# Swapping residues in a minibinder against a bacterial four helix bundle protein

The binder covers a largely helical surface of its target, a bacterial four helix bundle protein, where leucines and aromatic side chains lie among acidic and other polar groups. It is a minibinder of 79 residues, arranged in three helices.

Target sequence: MQDYKELLVWQKSHAFVLSIYKSLLTFPKDEAFNLISQLKRASTSIPTNIAEGTGRFTQKDFASYLQIALGSSHEVEYLILLSKDLGFMNPEPYQLHWQHINEIKAMLISLIKKVRN

Starting binder: DPEVEKKIAEVAEKLVKLFMKAGFTESEAKKLAAALISNYKSQGLDEKEVLKKLENMKKRMEKILAKKKKAQAEAYANQ

Co-folded model of the target and the binder:
């Protein structure tokens, strides 16, 4: 049984959530309420499912939770793209978030392969 | 250009459906599509440039949503 706090992918996902919440403070609340809500939910789902997976008894169950986290990472990717193209997120924070989410996706894919082997 | 305007409307309708697949209500999805077009126009883009931006957004969203759906299916297949 692994401590999720020791996993680099969890640490990066946790930090990513904090950075997303910071960016969301600048969104126009009336115009972007549903987008803000969806992005909060999708981004927090990533470290939550990683942590839940580490508490499972089998590697098969662990991999299932990592797949859920990966699905949420894809959801975050399109929500930040949409936020940029709506003009709610400036290009600079968008590029940093895009870079970080793609790093997290790659780490999840690699970890899933390792867990399944 | 009425041909370009028609294509913009068609892509916008497809985007509304994609936004609904992503979990937005129909009302929210329609507002998002309209806001997207409005923001592109505010950048000084002409109609052909707006259409190209909308087509690119549609393609990227389709690809990303397909990847999300695949990851979710793989999670359930492991149960």
């Amino acid at each position: 049984m692994q401590d999720y706090k020791e996993l680099l992918v969890w640490q990066k996902s946790h930090a990513f959530v904090l950075s997303i919440y910071k960016s969301l403070l600048t969104f126009p609340k009336d115009e972007a309420f549903n987008l803000i809500s969806q992005l909060k939910r999708a981004s927090t789902s990533i470290p939550t499912n990683i942590a839940e997976g580490t508490g499972r008894f089998t590697q098969k169950d662990f991999a299932s939770y990592l797949q859920i986290a990966l699905g949420s990472s894809h959801e975050v990717e399109y929500l930040i793209l949409l936020s940029k193209d709506l003009g709610f997120m400036n290009p600079e924070p968008y590029q940093l978030h895009w870079q970080h989410i793609n790093e997290i996706k790659a780490m999840l894919i690699s970890l899933i392969k390792k867990v399944r082997n | 250009d009425p041909e370009v305007e028609k294509k913009i409307a068609e892509v916008a309708e497809k985007l509304v459906k994609l936004f609904m697949k992503a979990g937005f209500t129909e009302s929210e999805a329609k507002k998002l599509a309209a806001a997207l077009i409005s923001n592109y126009k505010s950048q000084g883009l002409d109609e052909k440039e707006v259409l190209k931006k909308l087509e690119n957004m549609k393609k990227r969203m389709e690809k990303i949503l397909a990847k999300k759906k695949k990851a979710q299916a793989e999670a359930y297949a492991n149960q």

The structures and the effect of every swap are inferred from computed models, and none is measured. Each candidate is made from the parent sequence, meaning the best design so far, and is compared with it. Swaps are carried forward only when a candidate becomes the new parent sequence.

## Candidate 1: K68L

Binder K68, in helix 3, lies against target G71 and E75 and forms a salt bridge with the latter. Should K68L be considered a gain-of-binding variant?

Result: No, it is predicted to lose binding. The binder cannot be placed reliably, so its new contacts are unknown. Leucine has no charge to pair with the target's glutamate, which is a likely cause.

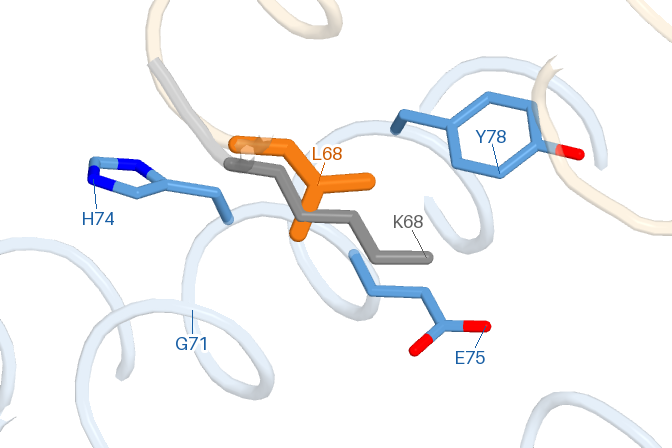
K68L near target G71, H74, E75 and Y78, with the old side chain gray, the new one orange and target residues blue. Here and below, any dashes link polar atoms that lie close in one sampled model; a bond that most other predictions lack is treated as absent in the text.

## Candidate 2: L36M

Binder L36, in helix 2, rests on target D85 and L86. Suppose someone swaps in L36M: is that an upgrade for binding?

Result: No, a large predicted downgrade. No dependable binding arrangement emerges. Methionine is also hydrophobic, so its extra length and flexibility may be what this parent sequence fails to accommodate.

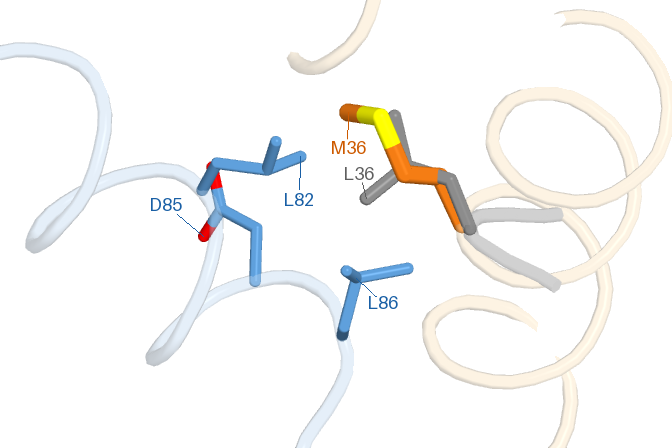
L36M beside target L82, D85 and L86.

## Candidate 3: L65S

Binder L65, in helix 3, leans against target Y78. How does L65S affect binding to the target?

Result: Unfavourably, as modelled binding suffers. Serine makes no lasting contact with the target, probably because it is too small and polar to cover the aromatic ring as leucine does.

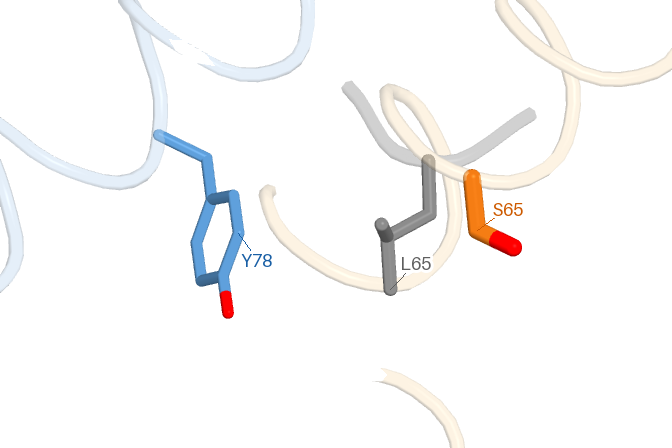
L65S beside target Y78.

## Candidate 4: L36I

What is the binding outcome of L36I, which replaces the binder leucine touching target D85 and L86 with its isomer?

Result: A large predicted reduction. The binder's placement is too uncertain to show contacts. Isoleucine branches closer to the backbone, suggesting that in this parent sequence shape matters here as well as hydrophobicity.

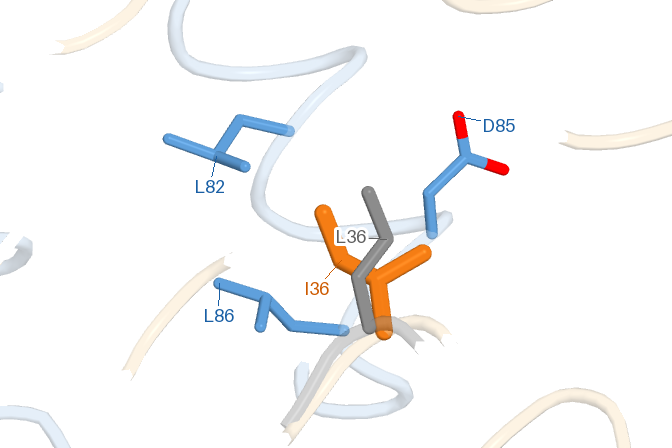
L36I with target L82, D85 and L86.

## Candidate 5: Y40F

Binder Y40, in helix 2, lies against target D85 and hydrogen bonds to it. Does Y40F leave binding affinity intact?

Result: Yes, predicted affinity is essentially intact, and the parent sequence stays as it is. Phenylalanine still touches target D85 but lacks the hydroxyl, so that hydrogen bond appears dispensable.

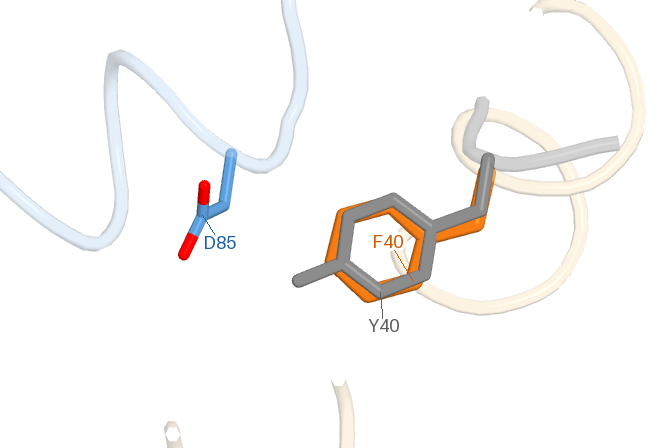
Y40F next to target D85.

## Candidate 6: F24M

Binder F24, in the loop after helix 1, nestles against target N34, Q38 and L79. Should F24M count as a gain-of-binding variant?

Result: No, it is predicted to lose binding heavily. The modelled complex is too doubtful to interpret. A broad, rigid ring plausibly fills this site in a way that a slender methionine cannot.

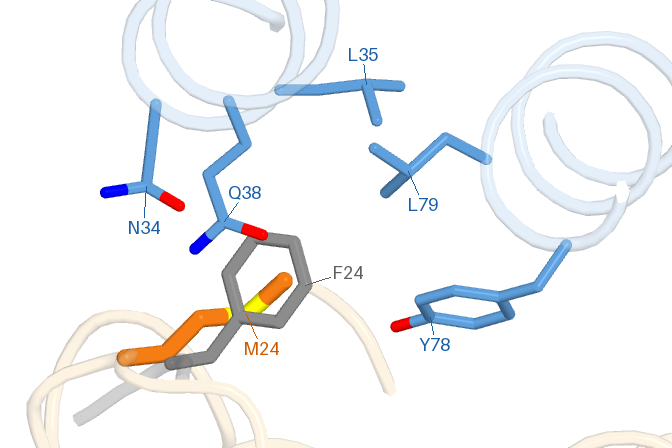
F24M among target N34, L35, Q38, Y78 and L79.

## Candidate 7: E74N

Binder E74, in helix 3, touches target Q67 and hydrogen bonds to it. Would swapping in E74N be an upgrade?

Result: No, a predicted downgrade. Asparagine keeps the contact without the hydrogen bond, and binder F24 loses touch with target L79. The shorter side chain may seat the binder less well, though the contacts do not settle the cause.

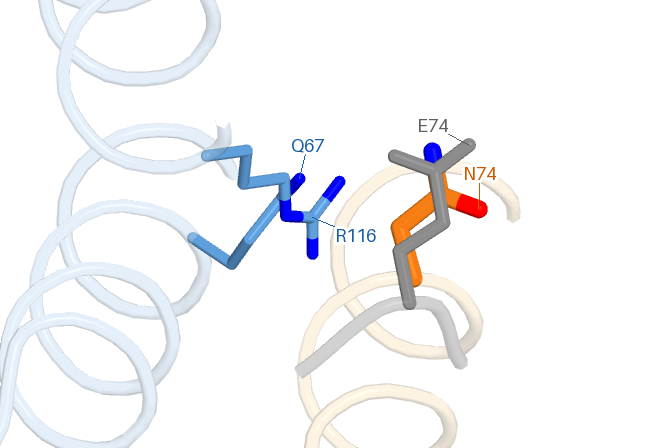
E74N near target Q67 and R116.

## Candidate 8: M57H

Binder M57, in helix 3, sits against target L81 and D85. How would one characterise the effect of M57H on binding?

Result: Very favourable, with a large predicted improvement, and this becomes the parent sequence. Histidine keeps those contacts, reaches target L82 and hydrogen bonds to target D85. Elsewhere, binder F24 gains target L82 and binder E28 and K31 meet target F33, while binder F24 and E28 let go of target N34. Histidine probably suits this mixed patch because its ring can lie against leucines while offering a hydrogen bond to the carboxylate.

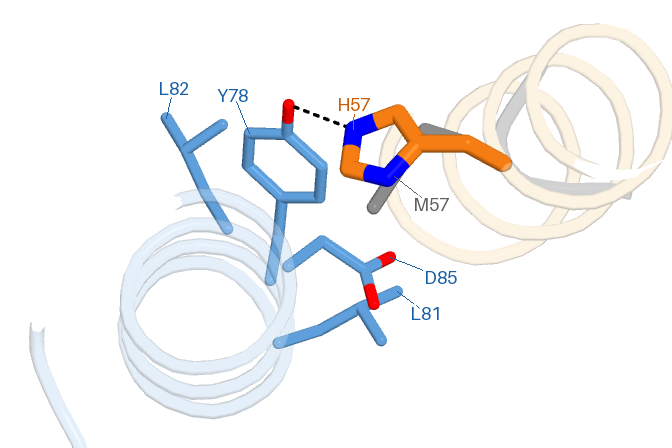
M57H with target Y78, L81, L82 and D85.

## Candidate 9: E28I, L32M and K67L

In helix 2, binder E28 touches target F33, and binder L32 touches target F33, L82 and L86. In helix 3, binder K67 rests on target H74, near the like charge of target K105. What is the binding outcome of E28I, L32M and K67L together?

Result: No meaningful predicted shift, so none is kept. Binder I28 and L67 retain their packing partners, but binder M32 loses target L86. Binder F24, K31 and L36 also part from target L79, F33 and L82, respectively. Reduced charge repulsion may offset the lost packing, but the swaps cannot be judged separately.

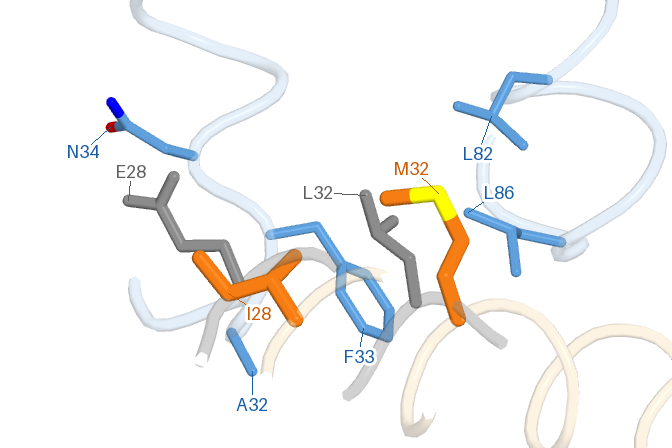
L32M and E28I near target A32, F33, N34, L82 and L86.

## Candidate 10: Q72L

Binder Q72, in helix 3, has no consistent partner on the target. Does Q72L leave affinity unchanged?

Result: No, predicted affinity actually increases, and Q72L joins the parent sequence. Leucine just grazes target I68 and G71, while binder N78 loses its hydrogen bond to target R116. A nonpolar, helix-friendly residue may suit this spot, although such light contact explains the gain only in part.

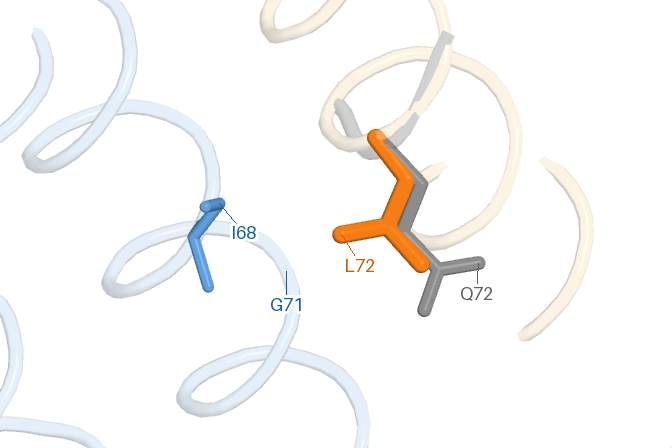
Q72L beside target I68 and G71.

## Candidate 11: E28Y, R60A and I64G

Binder E28 touches target F33. In helix 3, binder R60 lies on target L81 near the positive target K84, and binder I64 meets target H74, E77 and Y78. Should E28Y with R60A and I64G be considered a gain-of-binding variant?

Result: Yes, it is predicted to gain binding, and all three swaps enter the parent sequence. Tyrosine hydrogen bonds to the backbone of target E31 and rests on target N34. Alanine only brushes target L81, as glycine does target H74 and Y78. Binder F24 trades target L82 for N34 and L35, binder K31 and L32 leave target F33, and binder K68 nears the like charge of target R41. The tyrosine's contacts or reduced repulsion from target K84 could contribute, but no swap can be credited alone.

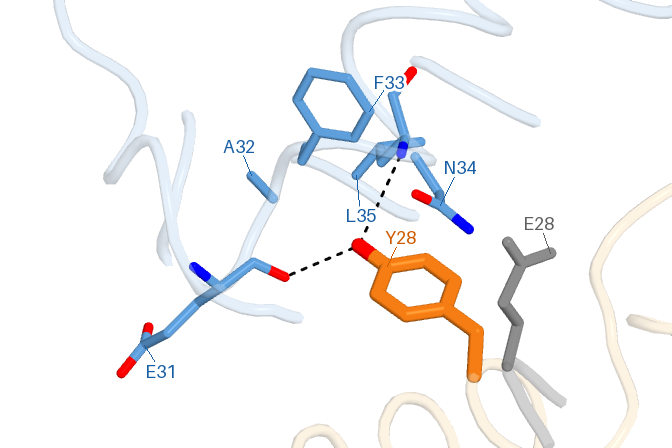
E28Y alongside target E31, A32, F33, N34 and L35.

## Candidate 12: Y40K, M61N and L65I

Binder Y40 touches and hydrogen bonds to target D85, while binder M61 and L65, in helix 3, press on target Y78. Suppose Y40K, M61N and L65I go in together: is that an upgrade?

Result: No, a predicted downgrade. Lysine forms a salt bridge with target D85 and asparagine hydrogen bonds to target Y78, but isoleucine finds no stable contact. Target Y78 gains binder F19 and H57 and loses binder A22, and binder N39 loses its hydrogen bond to the backbone of target D85. The new polar links may not repay the lost hydrophobic cover, though the blame cannot be divided.

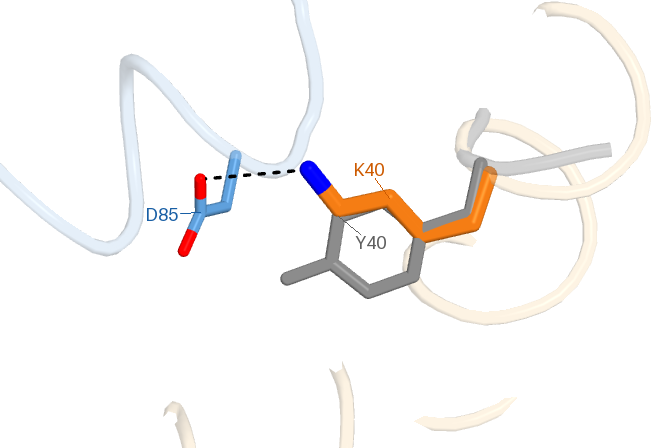
Y40K next to target D85.

## Candidate 13: L65D

Binder L65 still lies against target Y78 in the parent sequence. What effect does L65D have on binding?

Result: A very unfavourable one, as predicted binding suffers badly. Aspartate does not engage the target consistently. Binder F19 and H57 pick up target Y78, but binder A22, N39 and K68 lose packing with target Y78, L86 and E75, respectively. As with serine, losing leucine's fit against the ring is a likely cause, and a charge here may add to the cost.

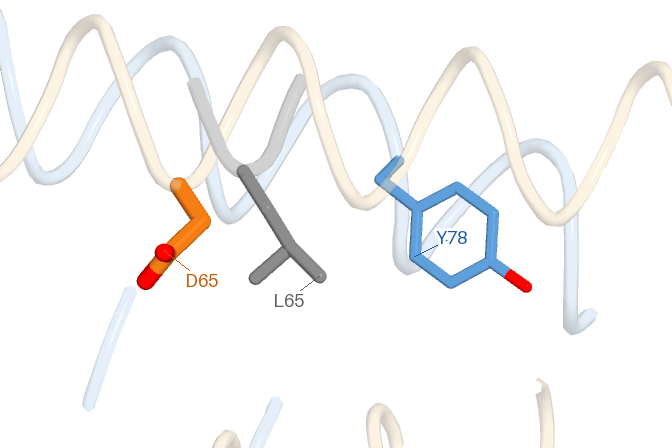
L65D beside target Y78.

## Candidate 14: Q79M

Binder Q79, at the end of the chain, only skims target K60. Does Q79M leave affinity intact?

Result: Yes, computed affinity is about the same, and the swap is not kept. Methionine has no persistent target contact, suggesting that this position contributes little.

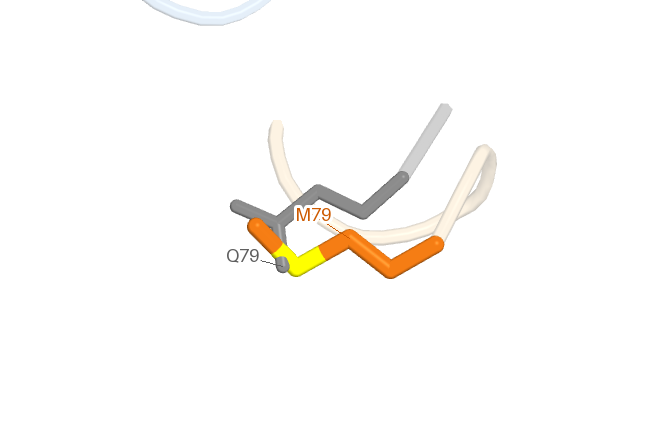
Q79M, with no target residue close enough to be drawn.

## Candidate 15: Y40R, K67Y and L72V

Binder Y40 hydrogen bonds to target D85, binder K67 touches target H74 near target K105, and binder L72 now rests on target I68. Do Y40R, K67Y and L72V together preserve affinity?

Result: No, predicted affinity drops. Arginine forms a salt bridge with target D85 and the new tyrosine touches target H74, but valine gives up target I68 and merely grazes target G71. Valine's shorter reach is a possible cause, though either other swap could contribute.

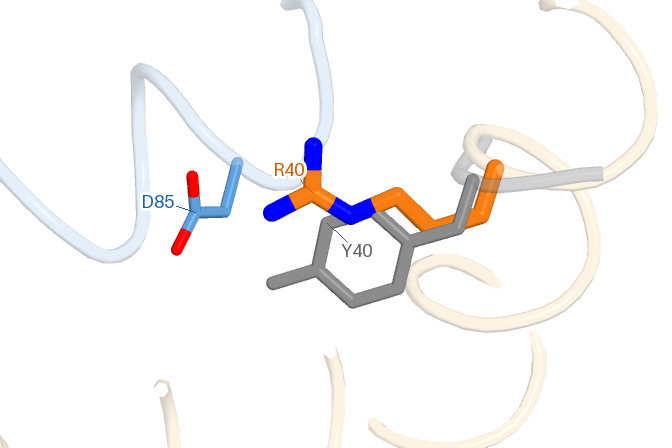
Y40R next to target D85.

## Candidate 16: L36F, E74K and A75G

Binder L36 touches target L82, D85 and L86, and binder E74 hydrogen bonds to target Q67. Its helix 3 neighbour A75 meets target S64 and Q67, with a backbone hydrogen bond to the serine. Is L36F with E74K and A75G a gain-of-binding variant?

Result: No, the predicted effect is neutral, and the parent sequence stands. Phenylalanine keeps only target D85, lysine touches target Q67 without a hydrogen bond, and glycine brushes target S64, Q67 and I68. Binder N78 loses its backbone hydrogen bond to target K60. New contacts from binder K68, L72 and Y76 to target Y78, G71 and I68, respectively, may compensate.

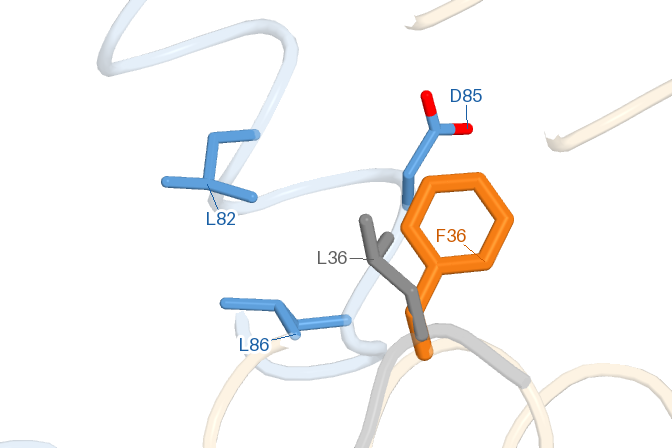
L36F with target L82, D85 and L86.

## Candidate 17: K68R

Binder K68 touches target G71 and forms a salt bridge with target E75, close to target R41. Would swapping in K68R be an upgrade?

Result: No, more of a wash in the prediction, so lysine stays. Arginine preserves the packing and salt bridge and is no longer close to target R41. Together with K68L, this suggests that positive charge is what counts here.

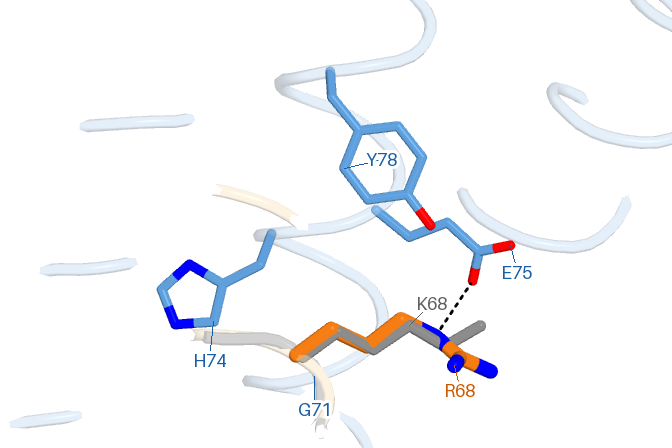
K68R near target G71, H74, E75 and Y78.

## Candidate 18: E74Y

Binder E74 lies against target Q67 and hydrogen bonds to it. How does E74Y affect binding?

Result: Neutrally, with modelled binding essentially unaltered, so glutamate stays. Tyrosine keeps the contact without the hydrogen bond. That bond therefore seems optional, and asparagine's earlier setback may reflect its shorter reach or its different parent sequence.

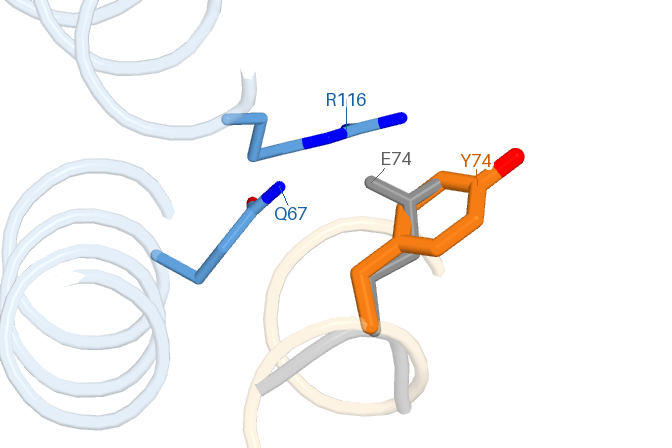
E74Y near target Q67 and R116.

## Candidate 19: L36V

Binder L36 spans target L82, D85 and L86. What is the binding outcome of L36V?

Result: No meaningful predicted shift, so leucine stays. Valine touches only target L86, while binder N39 gains packing against target D85. The contacts do not explain why valine is tolerated when isoleucine and methionine fare so badly earlier; the swaps accumulated since may make this position less critical.

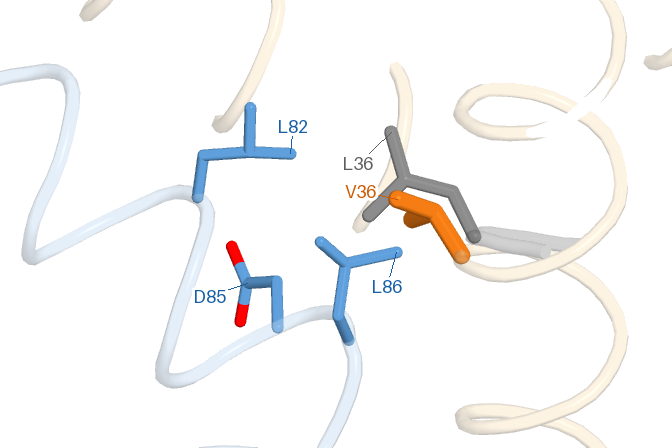
L36V beside target L82, D85 and L86.

## Which design comes out best?

Candidate 11 is the best overall, carrying E28Y, M57H, R60A, I64G and Q72L. Its interface is modelled with confidence, and its predicted binding is far better than that of the starting binder.

Final binder: DPEVEKKIAEVAEKLVKLFMKAGFTESYAKKLAAALISNYKSQGLDEKEVLKKLENHKKAMEKGLAKKKKALAEAYANQ

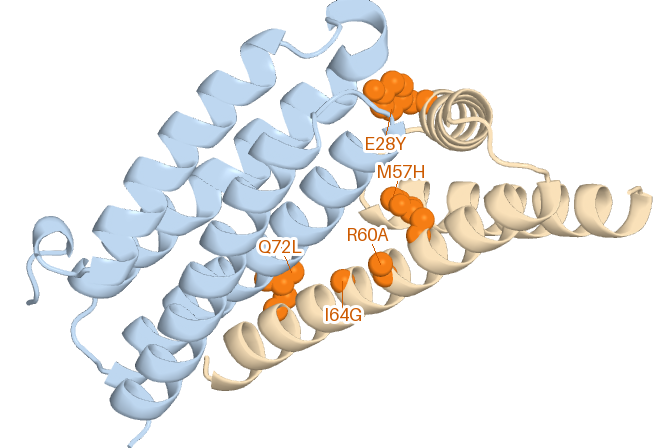
The whole final complex, with the target pale blue, the binder pale orange and side chains that differ from the start as orange spheres.

## What does this target want from a binder?

The predictions favour a side chain that both packs and hydrogen bonds at target L81, L82 and D85, as histidine at binder position 57 does. They also favour phenylalanine at binder position 24, leucine at 65 against target Y78, a positive charge at 68 facing target E75, and leucine at 72 near target I68. Binder Y28, A60 and G64 are supported only as a group.

Binder position 40 accepts tyrosine or phenylalanine, whereas salt bridges from there appear only in combinations with poorer predicted binding. Binder position 74 accepts glutamate or tyrosine. Leucine is the safest choice at binder position 36, although the final design tolerates valine.

The predictions argue against small polar or acidic residues at binder position 65, leucine at 68 and methionine at 24. At least in the starting binder, they also disfavour asparagine at 74 and methionine or isoleucine at 36.